# Designing a minibinder for a bacterial SRPBCC family protein

Target, a bacterial SRPBCC family protein: MATIIRQTTIDVTPAEAWAALEDFGAVHRRLAAGFVATCTLDAPEVRAITFVNGAAARERLVGVDHDARRLAYSVIESGLGFSHHNAAAQVVEQGERTVFVWTTDLLPDDLADAVAGLMDAGLAAIKATLEHQQPAQ

Starting binder: DEEEEEEEELRYYDIYAFLEAQLKIVKRLEKDPDSDDKLRIFLKDVRQTLDFLEERDDENAKKMYKFYKELEDYAIEILEKRQ

Computed backbone of the complex, before any changes:
């Protein structure tokens, strides 16, 4: 069993980061633009996405905890060959900083290095997306 | 607007990360004789990536197309040997 934890600081408020994360069907626009290229909802709890290279996945929402600012999901269809996948993204405060924490649990174990690399690329896109979204007032 | 006509170069860190993962995955699927359905999904992803890369002109896209074409051929051969 492999567990991967990655994180990055994000120079926005926790509420702003959470608002983007919890908008499940807008991942390609609000959270990870440039890493996720398209997103449509097949059902309220299932998003069909394509990545920047054209590869596809379907992801099922597993849980939302607004008090913890935590969203959990599972990749239920992909070309990556998972026999098990669960992930969570959480917005936390560490001192005065907003930190985006991303955890993935997966099988088989030998996918861990590959998925960690994808998560690093995704976090870079998430940081860029969130820090460039400044709504006009 | 002339600034909007400039094409963004392909971000190769993201593409290399996917290719590296897919190479490991195809080798695993080859060892699992019950993986035909997963191989077909894998092959669909590879073909979508080839279509995406074919639409671009930059040298990095051409290099990645060659690697993905070899990956496609490899996956096809696995499925054909299982016939």
């Amino acid at each position: 069993m492999a567990t991967i934890i990655r994180q990055t600081t994000i120079d926005v408020t926790p509420a702003e980061a959470w608002a983007a994360l919890e908008d499940f069907g807008a991942v390609h626009r609000r959270l990870a633009a440039g890493f996720v290229a398209t997103c449509t909802l097949d059902a309220p709890e299932v998003r069909a996405i394509t990545f920047v290279n054209g590869a596809a996945a379907r992801e099922r929402l597993v849980g939302v905890d607004h008090d913890a600012r935590r969203l959990a999901y599972s990749v239920i269809e992909s070309g990556l060959g998972f026999s098990h996948h669960n992930a969570a993204a959480q917005v936390v405060e560490q001192g005065e900083r907003t930190v985006f924490v991303w955890t993935t649990d997966l099988l088989p174990d030998d996918l861990a290095d590959a998925v960690a690399g994808l998560m690093d690329a995704g976090l870079a896109a998430i940081k860029a997306t969130l820090e460039h979204q400044q709504p006009a007032q | 607007d002339e600034e909007e006509e400039e094409e963004e170069e392909l971000r190769y860190y993201d593409i290399y990360a996917f290719l590296e993962a897919q190479l490991k995955i195809v080798k695993r699927l080859e060892k699992d004789p019950d993986s035909d359905d997963k191989l077909r999904i894998f092959l669909k992803d590879v073909r979508q990536t080839l279509d995406f890369l074919e639409e671009r002109d930059d040298e990095n896209a051409k290099k990645m197309y060659k690697f993905y074409k070899e990956l496609e051929d490899y996956a096809i051969e696995i499925l054909e040997k299982r016939q």

All structures and outcomes here are computer predictions, and none comes from a laboratory measurement.

## Variant 1

What happens when the starting binder receives A21Y?

Predicted binding is greatly reduced. A21, on the binder's first helix, rests against target A114 and L118. With tyrosine there, the binder cannot be placed reliably on the target, perhaps because the ring is too large for a space that suits a methyl group. The starting design stays.

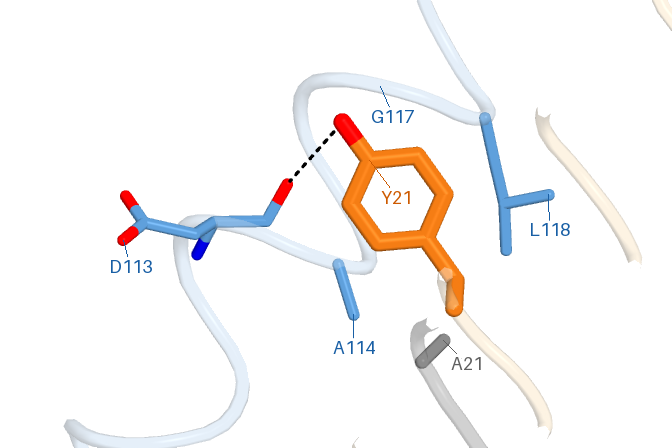
A21Y beside target D113, A114, G117 and L118, with the old side chain gray, the new one orange and target residues blue. Only one of the repeated predictions is pictured each time, with dashes for its possible hydrogen bonds; the text counts only contacts that most of the models share.

## Variant 2

How does L29F affect the starting design?

The edit is predicted to be helpful. Binder L29, on helix 1, has no lasting contact with the target, whereas F29 reaches target G81. Glycine leaves its backbone exposed, which may give the flat ring a surface to lie on. Binder R11, D14 and I25 also gain contacts with target V52, F35 and A114, respectively. This becomes the best design so far.

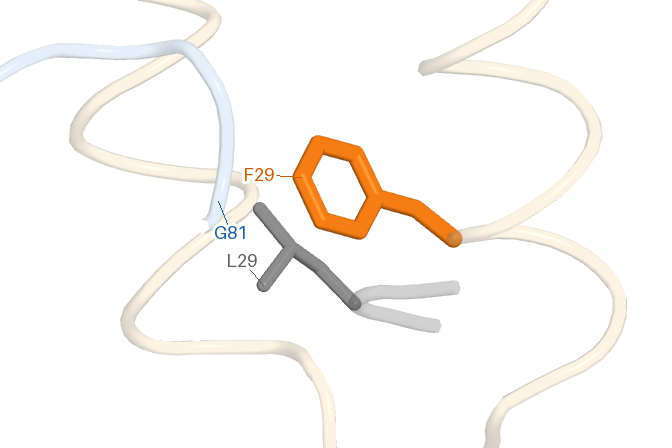
L29F beside target G81.

## Variant 3

What does adding Q22W do?

It is predicted to weaken binding sharply. Binder Q22, on helix 1, only grazes target N53, while W22 meets target A55, L80 and L118. However, binder F29 leaves target G81, and binder I41 and D45 lose their contacts with target G79. In this setting, accommodating the large ring seems to cost more than it gains, and the edit is dropped.

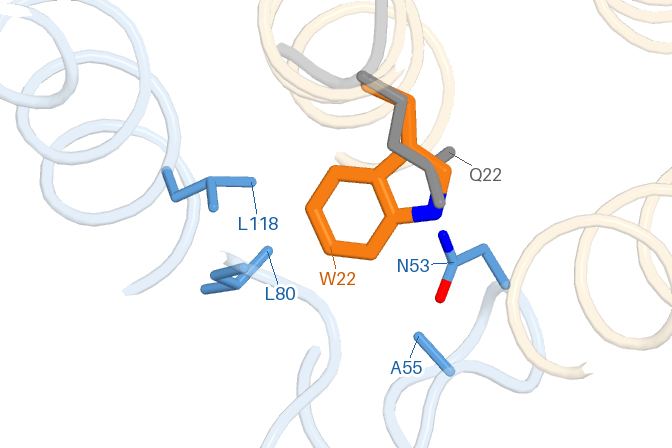
Q22W with target N53, A55, L80 and L118.

## Variant 4

How does A17I/K38H compare with the best design so far?

Predicted binding is reduced. On binder helix 1, I17 only skims the target around L118 and A121, much as alanine does. On helix 2, H38 still touches target G81 but lacks lysine's hydrogen bond to its backbone. Binder D14 also loses target F35. The shorter reach of histidine may matter, but the edits are not tested separately. Neither is kept.

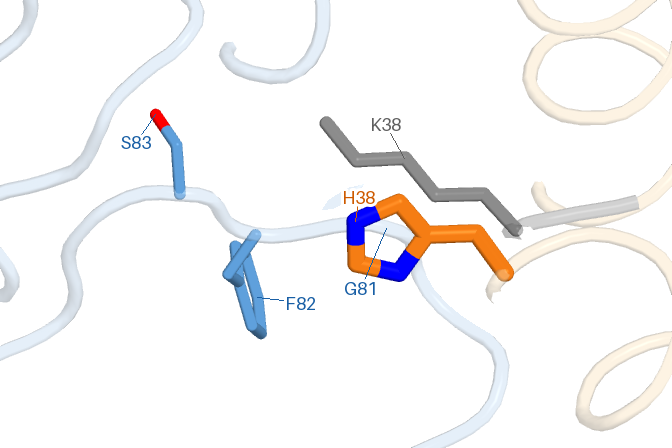
K38H near target G81, F82 and S83.

## Variant 5

What comes of the charge reversal E9K?

Predicted binding is essentially unchanged. Neither glutamate nor lysine at this spot on binder helix 1 touches the target consistently, which probably explains why the charge matters so little. The design keeps E9.

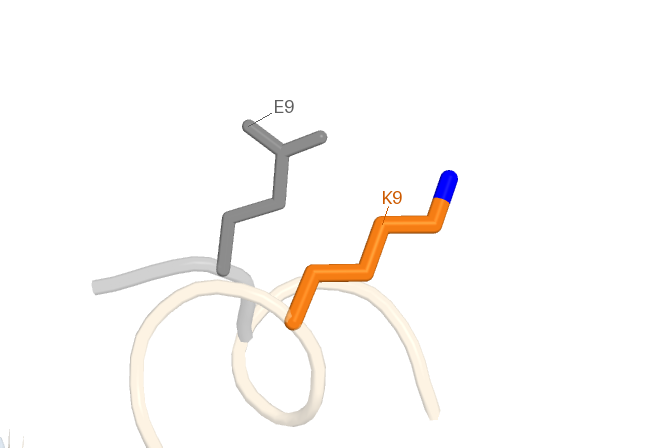
E9K, with no target residue near enough to draw.

## Variant 6

What is the effect of K24E/F52L?

The pair is predicted to be very harmful and is discarded. Binder K24, on helix 1, lies against target A114, and binder F52, on helix 2, against target N53. The variant has no dependable bound structure. Glutamate could be repelled by nearby target D110 and D113, and leucine offers less surface than a ring, but either explanation is an inference.

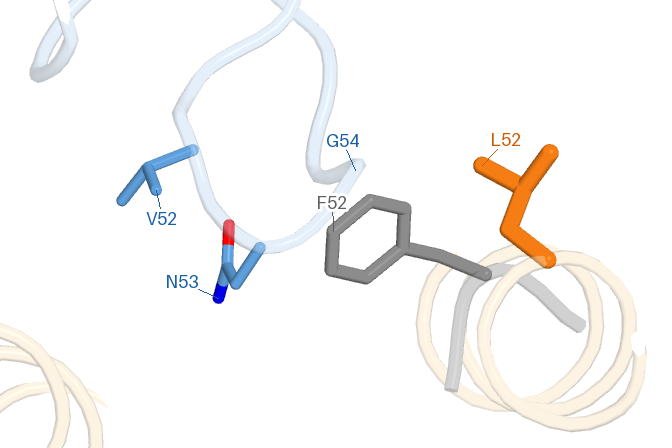
F52L, overlaid on the earlier design's pose, with target V52, N53 and G54.

## Variant 7

How does the binder fare with K24M/T49A/F52L?

Predicted binding is much reduced. Besides changing the same binder positions as variant 6, this removes the hydroxyl of T49, a helix 2 residue that hydrogen-bonds to the backbone of target N53. The modelled complex is too uncertain to show which edit matters, and none is carried forward.

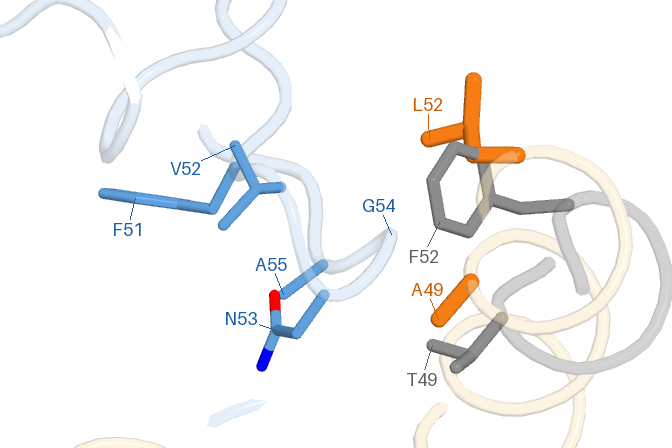
T49A/F52L alongside target F51 through A55.

## Variant 8

What follows from R11H/Y68G?

These edits are predicted to weaken binding severely. In the best design so far, R11 on helix 1 touches target G34 and V52, and Y68 on helix 3 hydrogen-bonds to target N53. Histidine is shorter than arginine, while glycine removes the bonding side chain and may loosen the helix. With no trustworthy placement of the variant, these remain possibilities. Both edits are dropped.

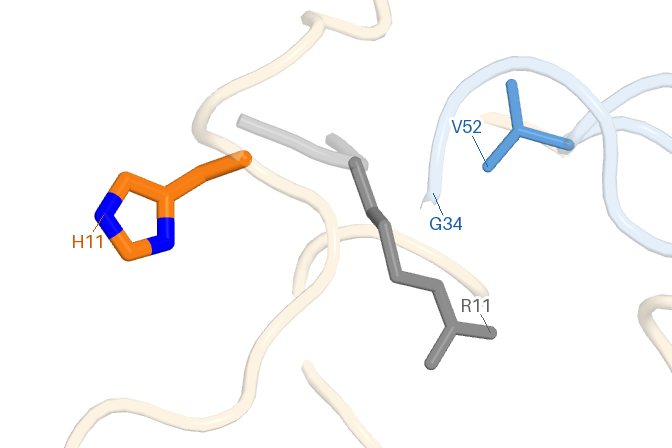
R11H, superimposed on the earlier design's pose, near target G34 and V52.

## Variant 9

What does E3T/F18S do?

It is predicted to be highly harmful and is not kept. Both positions are on binder helix 1. E3 has no regular target partner, but F18 nestles among target F35, F51, N53 and L118. Small, polar serine would cover this mostly hydrophobic patch poorly. That is a plausible cause, although the edits come together and the variant's position on the target is unresolved.

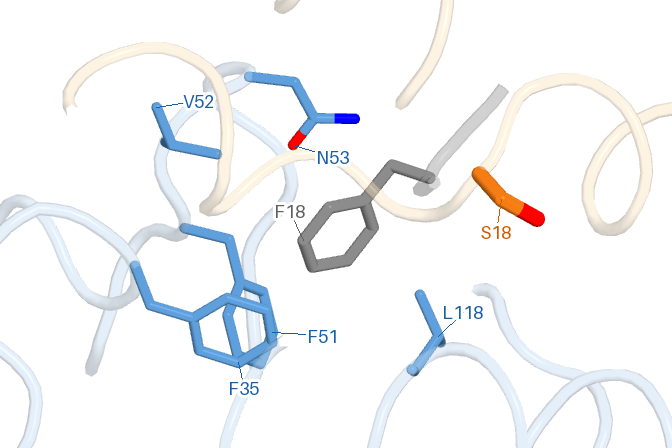
F18S, placed on the earlier design's pose, among target F35, F51, V52, N53 and L118.

## Variant 10

How does the design respond to R11L/F52Y?

Predicted binding falls steeply. Binder L11 gives up arginine's contacts with target G34 and V52. Binder Y52 keeps target N53 and adds V52, yet binder F29 parts from target G81. The losses may outweigh the local gain, though neither edit can be singled out. The best design so far stands.

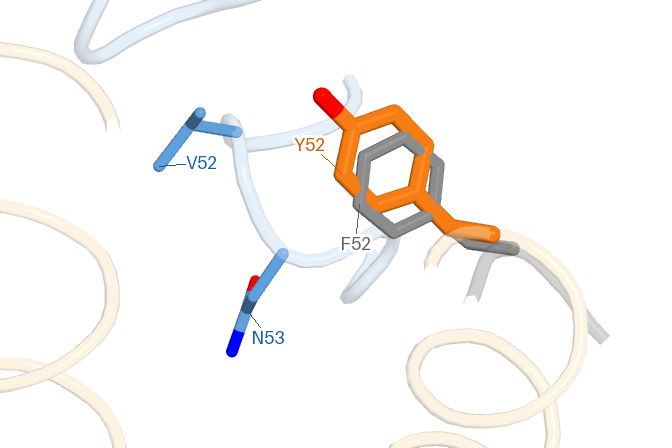
F52Y next to target V52 and N53.

## Variant 11

What changes with E3P/F18M?

The variant is predicted to bind far more weakly and is set aside. Binder position 3 still has no stable target contact. M18 retains target F51, N53 and L118 but misses F35, and binder D45 loses its hydrogen bond to the backbone of target A56. Together with variant 9, this suggests that the patch prefers an aromatic ring, although proline could also disturb the start of helix 1.

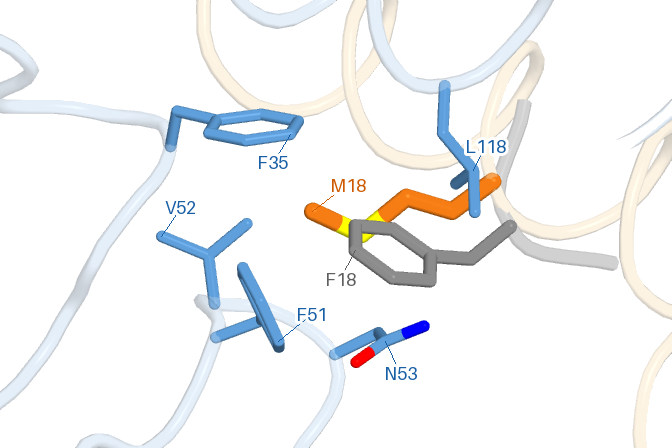
F18M among target F35, F51, V52, N53 and L118.

## Variant 12

Where does K24V/I25F/Y68N leave the binder?

Its predicted binding is greatly reduced. Before the edits, binder K24 touches target A114, binder I25 meets target L80 and A114, and binder Y68 hydrogen-bonds to target N53. Afterward, no reliable arrangement emerges. Phenylalanine might crowd the interface, asparagine might fall short of its partner, and valine is less suited to a helix. All three are dropped.

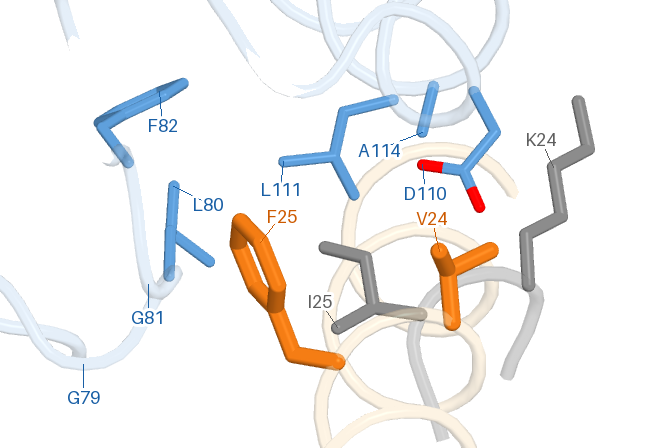
K24V/I25F with target L80, D110, L111, A114 and nearby residues.

## Variant 13

What is the result of E3F/R28A/D45S?

The combination is predicted to be very harmful and is not adopted. Binder E3 lies outside the interface, but R28, on helix 1, forms a salt bridge with target D110 and touches P108 and L111. Binder D45, on helix 2, rests on target A55 and hydrogen-bonds to the backbone of A56 and G79. Shorter side chains may forfeit these links, but the variant's placement is too doubtful to tell.

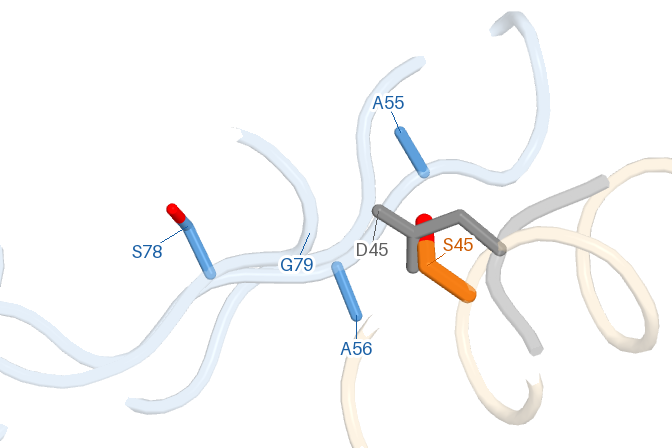
D45S near target A55, A56, S78 and G79.

## Variant 14

How does E3Q/L10H/D45P turn out?

It is predicted to weaken binding. Binder positions 3 and 10 have no persistent target contact before or after. P45 touches target G79, but its side chain cannot make aspartate's hydrogen bonds and may strain helix 2.

Binder I25, R28 and F29 also lose target L80, L111 and G81, respectively. R28 gains a hydrogen bond to the backbone of target D110, but binder D32 brings a like charge close to that residue. The interface appears to shift, and the edits are not kept.

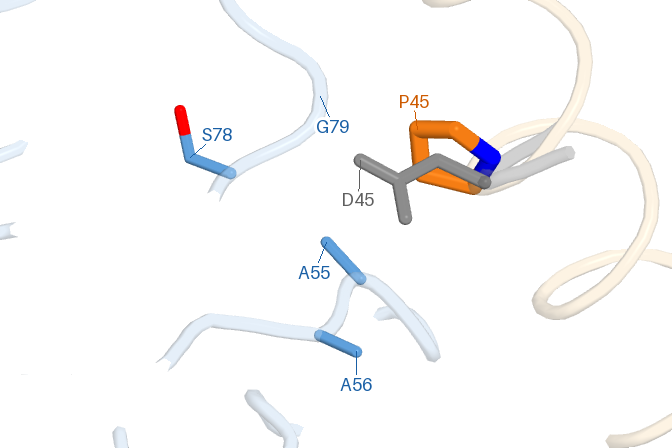
D45P near target A55, A56, S78 and G79.

## Variant 15

What happens with D14Y/Q22E/T49A?

Predicted binding is greatly improved. On binder helix 1, D14 touches only target F35, whereas Y14 spreads across G34, F35, V52 and A125. A ring probably suits this nonpolar surface better than a charge does. Binder E22 turns a glancing contact with target N53 into a hydrogen bond. Binder A49 stays against N53 with a hydrogen bond between the two backbones, which needs no hydroxyl.

The share of each edit is unknown. All three join L29F in the best design so far.

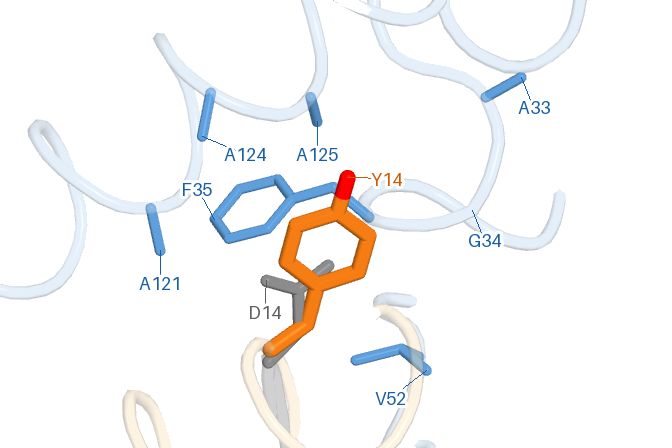
D14Y with target G34, F35, V52, A125 and their neighbors.

## Variant 16

How does Y14N/E22F/K38T affect that design?

It is predicted to weaken binding substantially. Binder N14 keeps target F35 and hydrogen-bonds to the backbone of G34, but no longer covers V52 or A125. Binder F22 trades the bond to target N53 for contact with L80. Binder T38 loses lysine's bond to the backbone of target F82 and only brushes G79 and G81.

Binder R28, F29 and F42 also lose target P108, G81 and G79, respectively. With losses so widespread, no single edit can be blamed, and none is retained.

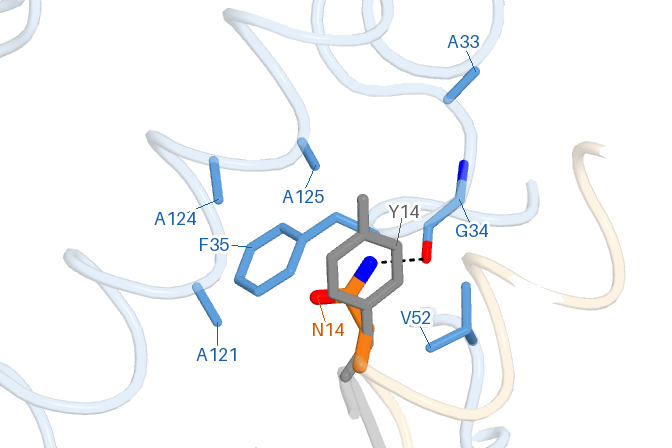
Y14N with target G34, F35, V52, A125 and their neighbors.

## Variant 17

What does E22W/R28Q do to the best design so far?

The pair is predicted to strengthen binding, and both edits are kept. Binder W22 exchanges the hydrogen bond to target N53 for packing against N53 and A55. Binder Q28 still touches target D110, but without the salt bridge or the contacts with P108 and L111. Elsewhere, binder K38 gains a hydrogen bond to the backbone of target G81, and binder F52 gains target V52 and N53. Binder I15 and I41 lose target N53 and G79, respectively.

Unlike in variant 3, the tryptophan does not lie against target L80 and L118, and binder F29 and D45 keep their partners. The changed surroundings, including the smaller binder A49, may let it settle differently, though no variant isolates this.

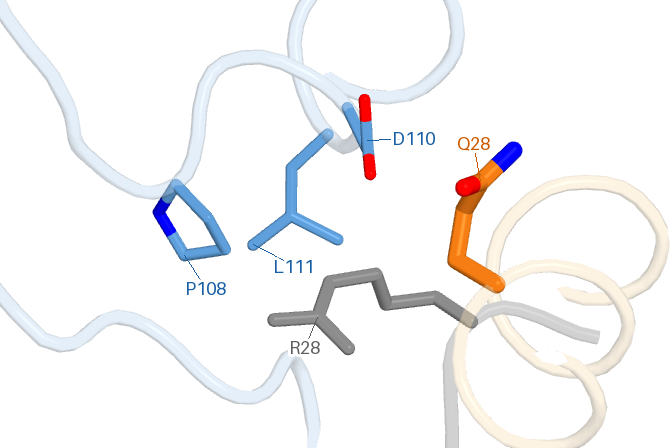
R28Q beside target P108, D110 and L111.

## The best design and what the target wants

Variant 17 is the best overall. It carries D14Y/Q22W/R28Q/L29F/T49A, and its predicted binding is far stronger than that of the starting design.

Final binder: DEEEEEEEELRYYYIYAFLEAWLKIVKQFEKDPDSDDKLRIFLKDVRQALDFLEERDDENAKKMYKFYKELEDYAIEILEKRQ

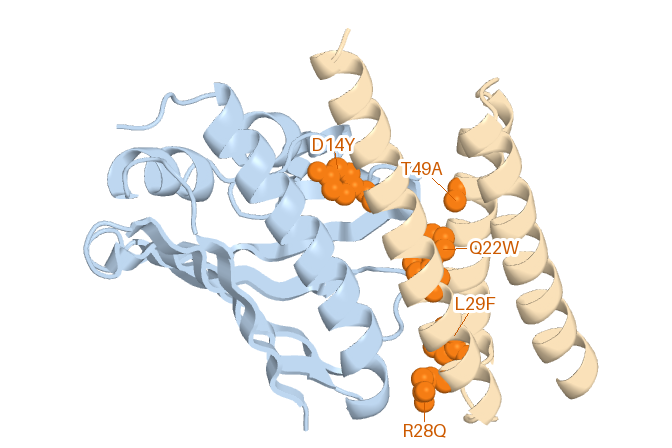
The final complex, with the target pale blue, the binder pale orange and side chains that differ from the start as orange spheres.

The predictions favor an aromatic and hydrophobic face on binder helix 1. F18 sits among target F35, F51 and L118, Y14 covers target G34, F35, V52 and A125, and F29 reaches target G81. Of the retained edits, only L29F shows a predicted benefit on its own. Between these rings, a small A21 suits target A114 and L118, while aliphatic I25 meets target L80 and L111.

Along the target's loops, the favored designs combine hydrogen bonds with close packing. Binder D45 bonds to the backbone of target A56 and G79, binder K38 to the backbone of target G81, and binder Y68 to target N53. The binder's small A49 and aromatic F52 also lie against N53. Tryptophan at binder position 22 is favored only in company with the other retained edits, and in that combination the salt bridge to target D110 is dispensable.

The predictions argue against bulk at binder position 21. Less directly, because the edits come in groups, they also discourage removing the rings at positions 14, 18, 52 and 68, shortening R11 or K38, and replacing K24 or D45. They favor new packing that leaves the binder's hold on target G79 through G81 largely intact.